A minibinder against a Bacillus NUDIX hydrolase

The starting design is an 88-residue minibinder that meets its target, a NUDIX hydrolase from Bacillus, mainly through its N-terminal strand and its third helix. Nothing here is measured: every structure and every effect on binding is predicted.

Target sequence: MKVFQNNRYNIFNYKESSIFIEDRQPHSVLTIANLKNQLVVVRQMRKGINNETVELPGGQVEDNEKPMDAAKRELEEETGLIANQFIQIGNIYPLPSLINRQITYFYTENIIGYNKTIKQDEDENIHVEYHKFPKVEYNLKTQKWRDQFLAYGVYICKLKGII

Starting binder: MKKSTEILDNLDELSDEELFELLEEEGITEEELAHMLEVLANGEDTFTTNNPMLAALDASVDEMPPEKKKKMIERLEKAAERVIKRRQ

Predicted complex (target, then binder):
């Protein structure tokens, strides 16, 4: 039975303690962007844990938008980086027991420019950082960085021999 | 405005004027310049920035052989000093 809706989500109750969330925009993208052997990450405050996270750049795939075009757009919007030659490296269901969301992962090392006029609003608390991959792996290994999507993206790149 | 990172592939071929122009670019602060140069001089792996040109510059210098790296850091220090004086 549907128990809540807004302009994006429907929430269904299947059992007394079980719910399912239907996201009307269920597809998002994340990008492993490699700038001269440095991973591009974004640091932001997440209210759900009342703390900062370090994450991959990305966002929702819009209506009538190809996932690769969304990856290019989100990378530029969040970091200012302009890149080409995106390669799909994975696709996951982050939490299929709860929500119908899907994430497509891309990789690029062909960063061709930087758009200074794309203002990253400091009031939105998103900060771009560039870290060498050995440091990224150390931070994930020691649990300094705990975002699962960042960890998966780095892991699959290592398995594929991309990094 | 858009900037290319391609110029950093041949960093040691740039003239002192070209290094000055690279560092004079809009959006590179005096604090960022000083921080990058300190990290480079100390040989640390901990440089972080939200400026991709500085991140790429740091990485390019860090990959140089020691003698070239030392000379390039000295050239960059002079160029950065010139940028700072011009902004005052």
């Amino acid at each position: 039975m549907k128990v809540f809706q807004n302009n994006r989500y429907n929430i269904f109750n299947y059992k007394e303690s079980s719910i399912f969330i239907e996201d009307r925009q269920p597809h998002s993208v994340l990008t492993i962007a490699n700038l001269k052997n440095q991973l591009v990450v974004v640091r932001q405050m997440r209210k759900g844990i009342n703390n900062e996270t370090v994450e991959l750049p990305g966002g929702q795939v819009e209506d009538n938008e190809k996932p690769m075009d969304a990856a290019k757009r989100e990378l530029e919007e969040e970091t200012g980086l302009i890149a080409n030659q995106f390669i799909q490296i994975g696709n996951i269901y982050p939490l299929p027991s709860l929500i119908n969301r899907q994430i497509t992962y891309f990789y690029t090392e062909n960063i061709i420019g930087y758009n200074k006029t794309i203002k990253q609003d400091e009031d939105e608390n998103i900060h771009v950082e560039y870290h060498k991959f050995p440091k990224v792996e150390y931070n994930l290994k020691t649990q300094k960085w705990r975002d699962q999507f960042l960890a998966y993206g780095v892991y699959i790149c290592k398995l594929k021999g991309i990094i | 405005m858009k900037k290319s990172t391609e110029i950093l592939d041949n960093l040691d071929e740039l003239s002192d004027e070209e290094l000055f122009e690279l560092l004079e670019e809009e959006g590179i602060t005096e604090e960022e310049l000083a921080h990058m140069l300190e990290v480079l001089a100390n040989g640390e792996d901990t440089f972080t920035t939200n400026n991709p040109m500085l991140a790429a510059l740091d990485a390019s210098v860090d990959e140089m052989p020691p003698e070239k790296k030392k000379k390039m850091i000295e050239r960059l220090e002079k160029a950065a000093e010139r940028v700072i004086k011009r902004r005052q």

The binder's Met1, Lys3 and Thr5 hydrogen-bond to the backbone of target Lys116, Tyr114 and Ile111, respectively. In the third helix, Pro52 rests on target Leu81, Tyr114 and Tyr130, while Ala56 and Ala59 lie against target Lys36. Salt bridges join binder Asp9 to target Lys36 and binder Asp62 to target Lys132.

The binder with Ala55Tyr is predicted to fall far short of the starting design. Ala55, in the third helix, sits against target Tyr130, and its backbone hydrogen-bonds to target Gln38. With tyrosine there, no reliable binding arrangement emerges. The helix probably lies too close to the target to admit an aromatic ring.

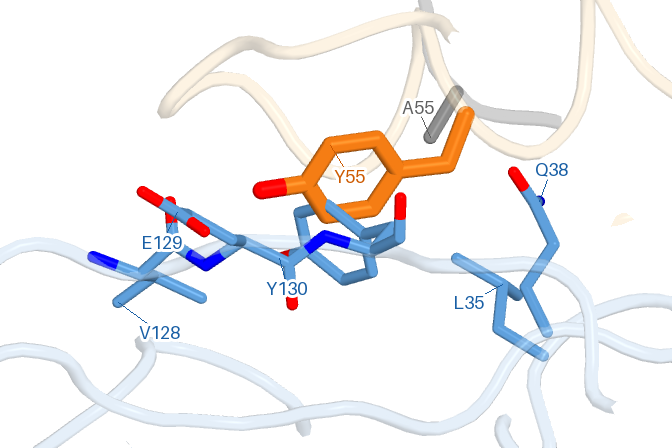
Ala55Tyr laid onto the earlier pose near target Gln38 and Tyr130, with the old side chain gray, the new one orange and target residues blue. Only one of the repeated predictions is pictured each time, with dashes for its possible hydrogen bonds; some don't hold up in repeat predictions, and the text doesn't count them.

For Glu26Gln, the prediction in a word is worse. Glu26, in the first helix, hydrogen-bonds through its backbone to target Lys116, and the variant cannot be placed on the target with confidence. Glutamine keeps the same backbone, so that contact does not explain the loss.

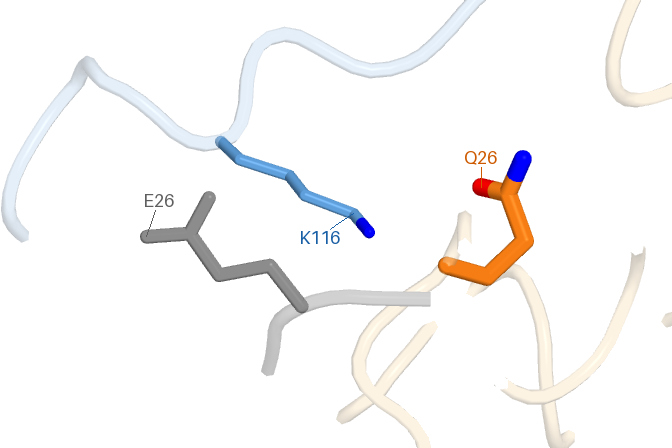
Glu26Gln laid onto the earlier pose beside target Lys116.

Lys3Phe and Asp58Tyr together tighten the binder's predicted grip, and both are carried forward. In the first strand, Lys3 offers only a backbone bond to target Tyr114. Phe3 bonds instead to target Ile112 and lays its ring against Leu35, Ile111, Gly113 and Tyr114, a largely nonpolar patch that plausibly suits it. In the third helix, Asp58 has no lasting contact, and Tyr58 just grazes target Gln38 and Lys132. Neither edit can be credited alone.

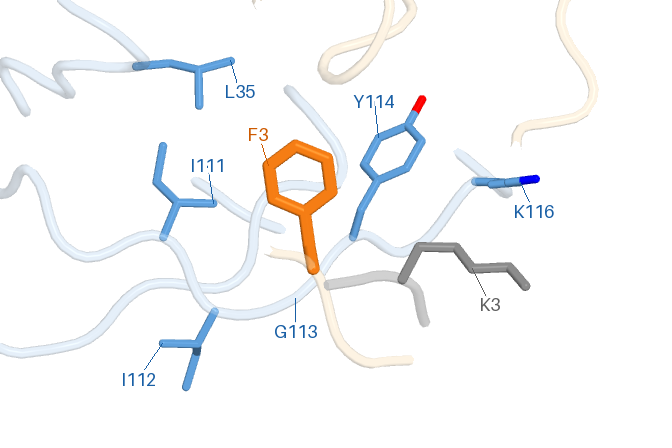
Lys3Phe among target Leu35, Ile111, Ile112, Gly113 and Tyr114.

Met1Tyr with Lys2Thr has essentially no effect on predicted binding, and the pair is not kept. At the binder's tip, Tyr1 retains methionine's backbone bond to target Tyr114 and adds packing on Tyr114 and Lys116. Thr2, like the lysine, only skims target Ile112 and Gly113. Extra contact at a chain end may be worth little.

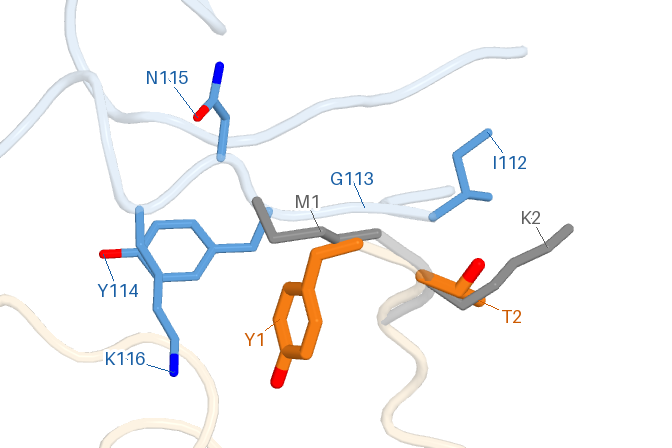
Met1Tyr and Lys2Thr beside target Ile112, Gly113, Tyr114 and Lys116.

The variant with Phe3His and Ala55Arg is expected to bind far less well than the best design so far. No dependable complex is found. Histidine puts a more polar ring on the nonpolar patch around target Ile111, and arginine brings bulk and charge to the close approach at target Tyr130. Either could be responsible, though the result agrees with the crowding inferred from Ala55Tyr.

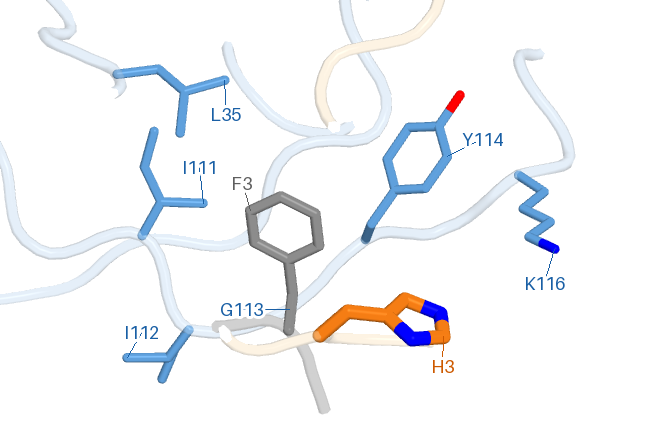
Phe3His laid onto the earlier pose near target Leu35, Ile111 and Tyr114.

Thr5Ile with Pro52Val is summed up by a prediction of worse binding. Loop residue 5 leaves target Lys36 to pack along Ile111 through Tyr114 and bond to the backbone of Ile112, while the binder's Phe3 loses target Leu35 and Ile111. Val52 keeps proline's contacts with target Leu81 and Tyr114 but not Tyr130. One nonpolar anchor seems to displace another, although the two edits cannot be separated.

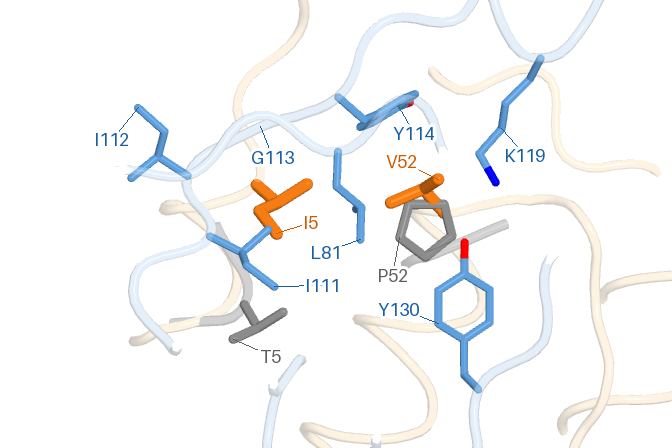
Pro52Val and Thr5Ile with target Leu81, Ile111, Ile112, Tyr114 and Tyr130.

Met53Gly alters the third helix, and the modelled grip tightens, so the edit is kept. Met53 has no stable partner and Gly53 only brushes target Tyr114, but the whole binder shifts. Its Thr5 now packs on target Ile112, its Leu8 on target Tyr114, and its Asp45 pairs backbones with target Lys132, while Phe3 leaves target Leu35 and Ile111. Removing the side chain probably lets the binder settle differently, with the benefit arising elsewhere.

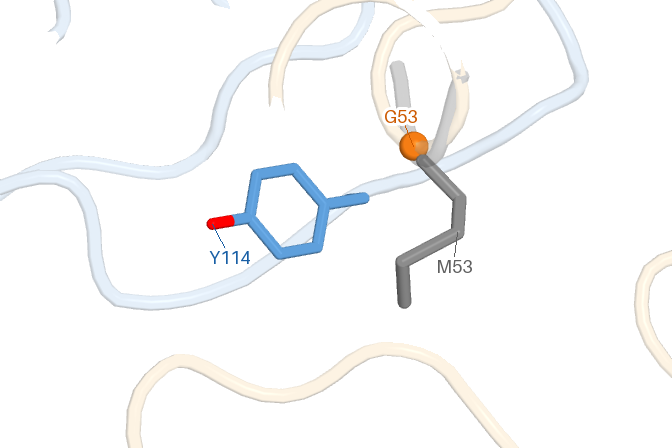
Met53Gly near target Tyr114, with the old binder laid onto the new pose.

Ala59Gly greatly weakens predicted binding. The alanine packs on target Leu35 and Lys36, whereas glycine scarcely reaches Lys36 and Gln38. The binder's Leu8 and Ala56 also lose target Tyr114, and its Asn50 loses target Ile118. The methyl group appears to seat the third helix, and glycine may also make that helix less stable.

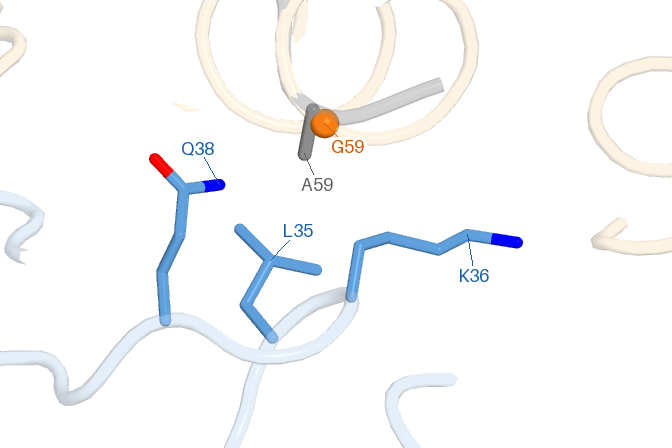
Ala59Gly facing target Leu35, Lys36 and Gln38.

The binder with Thr48Phe is predicted to underperform the best design so far by a wide margin. In the second strand, both side chains pack on target Glu129, but the binder's Ala59 loses target Leu35. The contacts explain little of so large a drop. A bulky ring may fit poorly where the two strands meet.

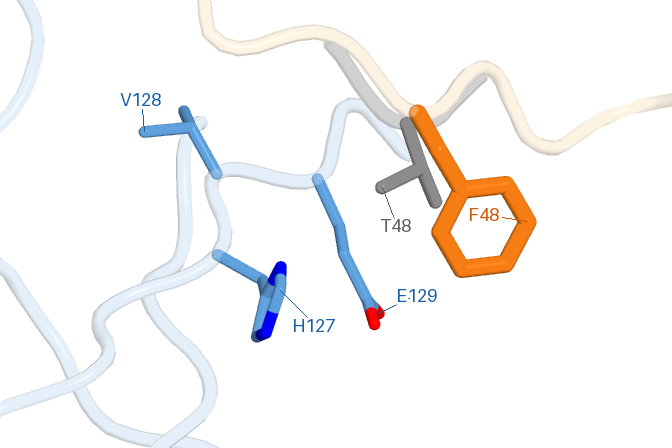
Thr48Phe beside target His127, Val128 and Glu129.

For Asn50Ser, the computed verdict is weaker binding. From the loop after the second strand, Asn50 packs on target Ile118 and hydrogen-bonds to the backbone of Ile126 and Val128. Ser50 holds none of these contacts, and the binder's Ala59 again loses target Leu35. Serine is polar, but probably too short to stand in for the amide.

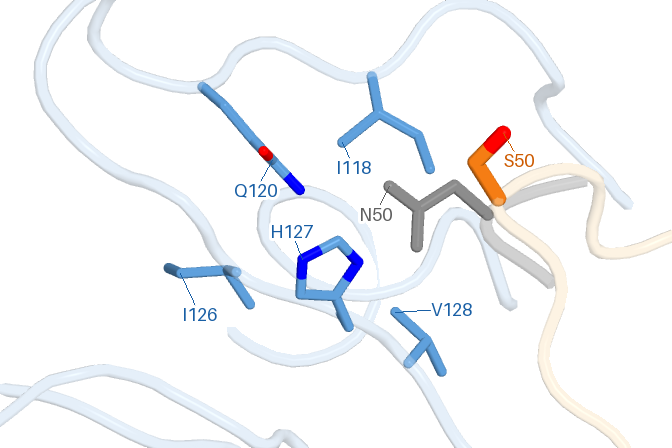
Asn50Ser near target Ile118, Ile126 and Val128.

Gly53Tyr and Tyr58Leu together loosen the predicted grip severely. Tyr53 loses even glycine's light touch on target Tyr114, and Leu58 merely grazes target Gln38, on which the tyrosine packs. The binder shifts and gives up the contacts that Thr5, Leu8 and Asp45 gained with Met53Gly. This suggests that bulk at position 53 blocks the favored seating, though Leu58 may share the cost.

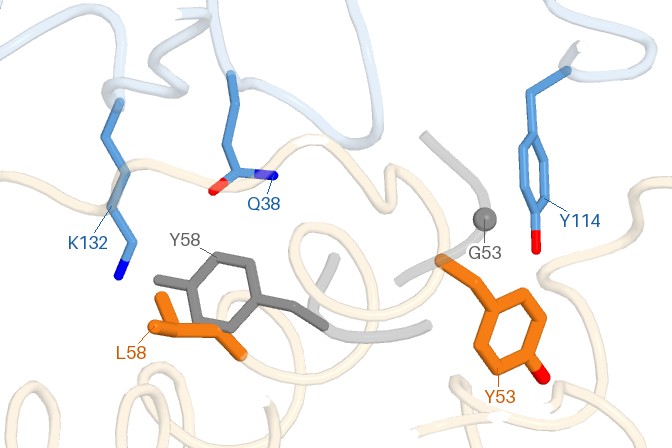
Tyr58Leu and Gly53Tyr with target Gln38, Tyr114 and Lys132.

Pro52Asp sharply weakens computed binding. The proline nestles against target Gly80, Leu81, Tyr114, Asn115 and Lys116, and with aspartate the binder finds no convincing position. Burying a carboxylate against leucine and tyrosine is likely to be costly, and the helix also loses proline's rigidity.

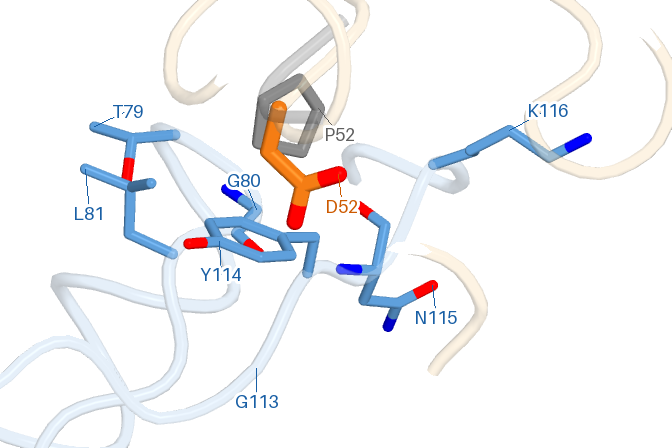
Pro52Asp laid onto the earlier pose near target Gly80, Leu81 and Tyr114.

The variant with Ala59Trp is expected to trail the best design so far. Tryptophan gives up target Leu35, keeps Lys36 and reaches Gln38, Tyr130 and Lys132. Meanwhile, the binder's Thr5, Tyr58 and Glu63 lose their packing on target Ile112, Gln38 and Lys36, respectively. The ring seems to make its contacts at its neighbors' expense. Since glycine also fares poorly, the site appears sized for a methyl group.

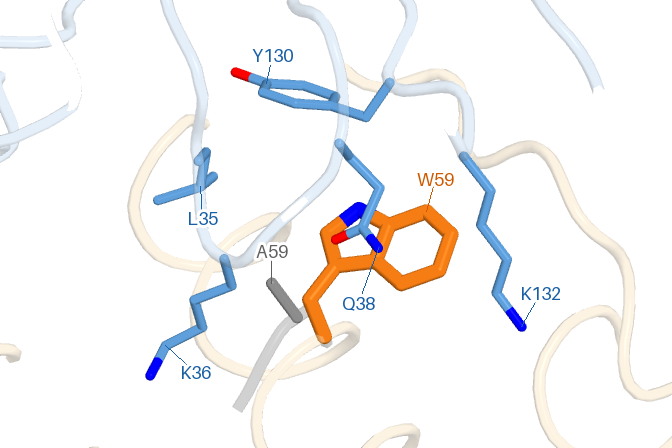
Ala59Trp among target Leu35, Lys36, Gln38, Tyr130 and Lys132.

For Glu26Ile, the prediction in a word is better, and the edit is carried forward. Glu26 packs on target Lys116 and bonds to it through the backbone, whereas Ile26 only skims Tyr114 and Lys116. The gains lie at the binder's N-terminus, where Met1 pairs backbones with target Lys116, and Lys2 packs on target Ile82 and forms a salt bridge with Glu76. Some contacts go, including the bridge from binder Asp9 to target Lys36. Isoleucine may let the N-terminus resettle. Charge removal alone is an unlikely explanation, since glutamine did worse, albeit in the starting design.

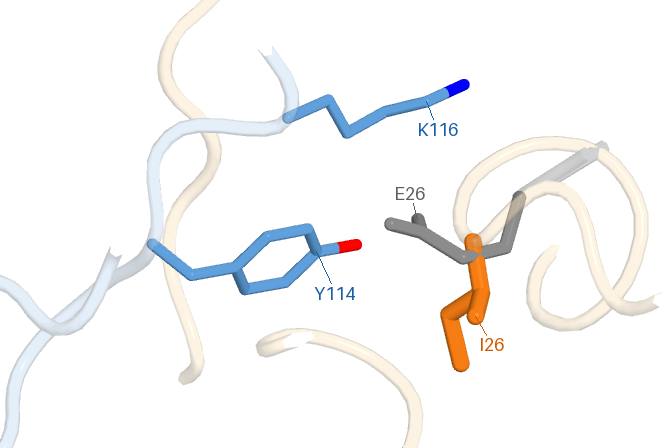
Glu26Ile beside target Tyr114 and Lys116.

Asn50Ile changes the loop after the second strand, and the predicted grip becomes far looser. Isoleucine cannot make the amide's hydrogen bonds to the backbone of target Ile126 and Val128, and it finds no lasting substitute. The binder's Glu25 also loses its bond to target Tyr114. Together with serine, this suggests that the position needs both polarity and reach.

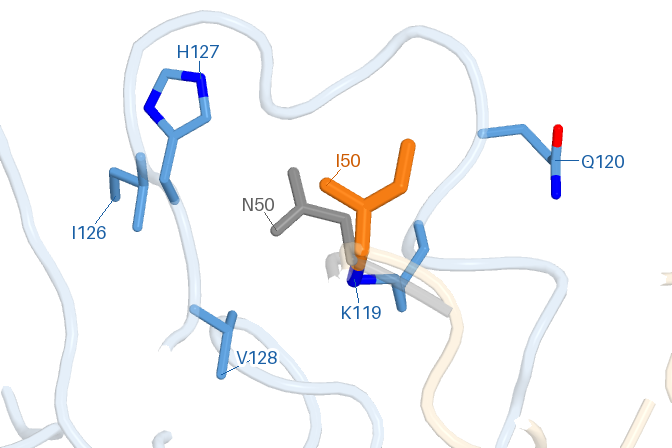
Asn50Ile near target Ile126, His127 and Val128.

Phe3Ile with Ala59Glu weakens modelled binding greatly. Phe3 by now packs on target Tyr114 and Lys116 and pairs backbones with Tyr114, while Ala59 rests on target Leu35 and Lys36. The variant has no trustworthy bound position. Losing the flat ring or forcing a charge into the small alanine site could each account for this.

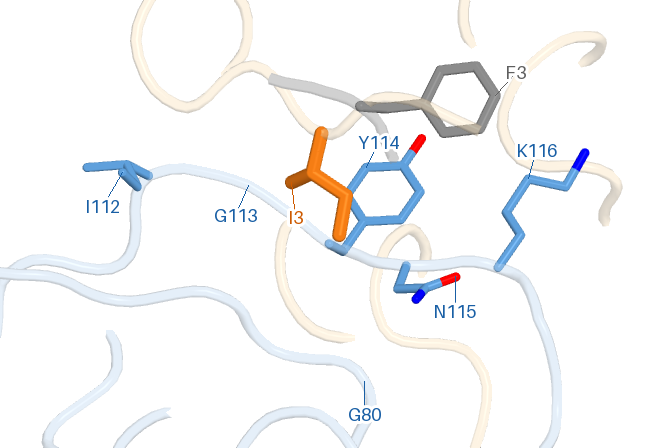
Phe3Ile laid onto the earlier pose near target Tyr114 and Lys116.

The binder with Thr49Met is predicted to bind much more weakly than the best design so far. Thr49, in the second strand, pairs backbones with target Val128 and packs on Tyr130, but methionine hardly meets either. Binder Asp9 regains its bridge to target Lys36, while Met1 loses target Lys116 and Lys2 loses target Glu76. A short, beta-branched side chain favors strand geometry, which the long, flexible methionine probably supports less well.

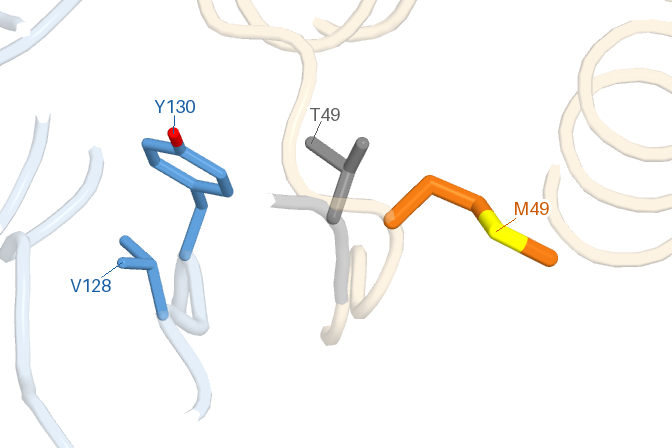
Thr49Met beside target Val128 and Tyr130.

For Thr48Val, the computed effect is best called neutral, and threonine stays. Valine has nearly the same shape and packs on target Glu129 in the same way. Set beside the phenylalanine result, this suggests that compact shape matters here more than the hydroxyl group.

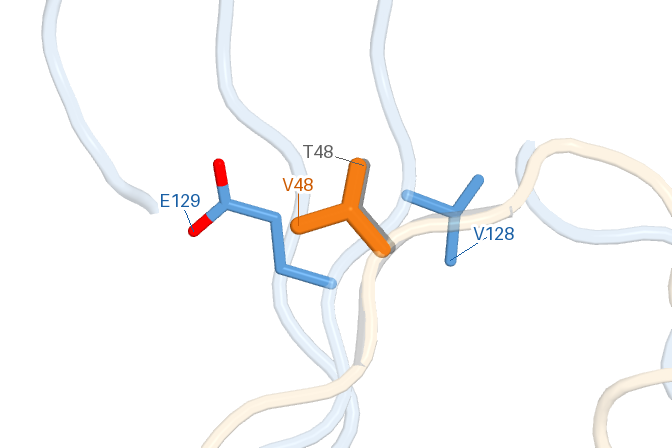
Thr48Val beside target Val128 and Glu129.

The best design overall carries Lys3Phe, Glu26Ile, Met53Gly and Asp58Tyr. It is predicted to bind far better than the starting design, and its interface is modelled with confidence.

Final binder: MKFSTEILDNLDELSDEELFELLEEIGITEEELAHMLEVLANGEDTFTTNNPGLAALYASVDEMPPEKKKKMIERLEKAAERVIKRRQ

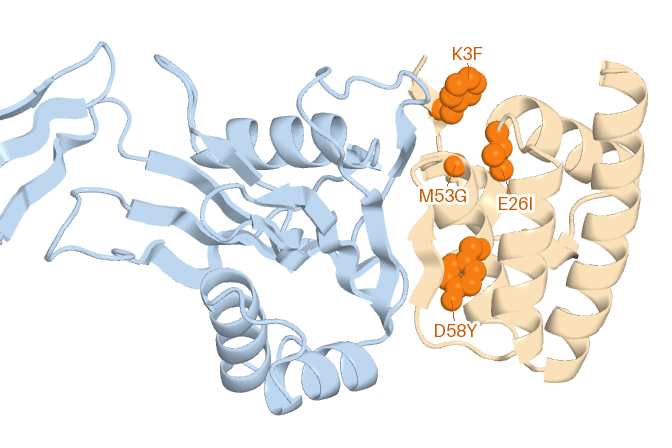
The final complex, with the target pale blue, the binder pale orange and the side chains that differ from the start as orange spheres.

The predictions favor a binder that pairs its backbone with two stretches of this target. Binder residues 1, 3 and 5 follow target Lys116, Tyr114 and Ile112, with phenylalanine at position 3, although that residue is only ever changed alongside another. Binder residues 45, 47 and 49 follow target Lys132, Tyr130 and Val128. On this side the favored residues are threonine or valine at 48, threonine at 49, and asparagine at 50 to bond to the target backbone.

For the third helix, the predictions favor small side chains at close range: proline at 52 against target Gly80 and Tyr114, glycine at 53, alanine at 55 against target Tyr130, and alanine at 59 against target Leu35 and Lys36. Binder Tyr58 rests on target Gln38, and the acidic Asp62 and Glu63 meet target Lys132 and Lys36. In the first helix, isoleucine is preferred at 26 despite little direct contact. The changes to avoid are bulk at 48, 53, 55 or 59, a negative charge at 52, a long side chain at 49, and loss of the amide at 50 or the methyl group at 59.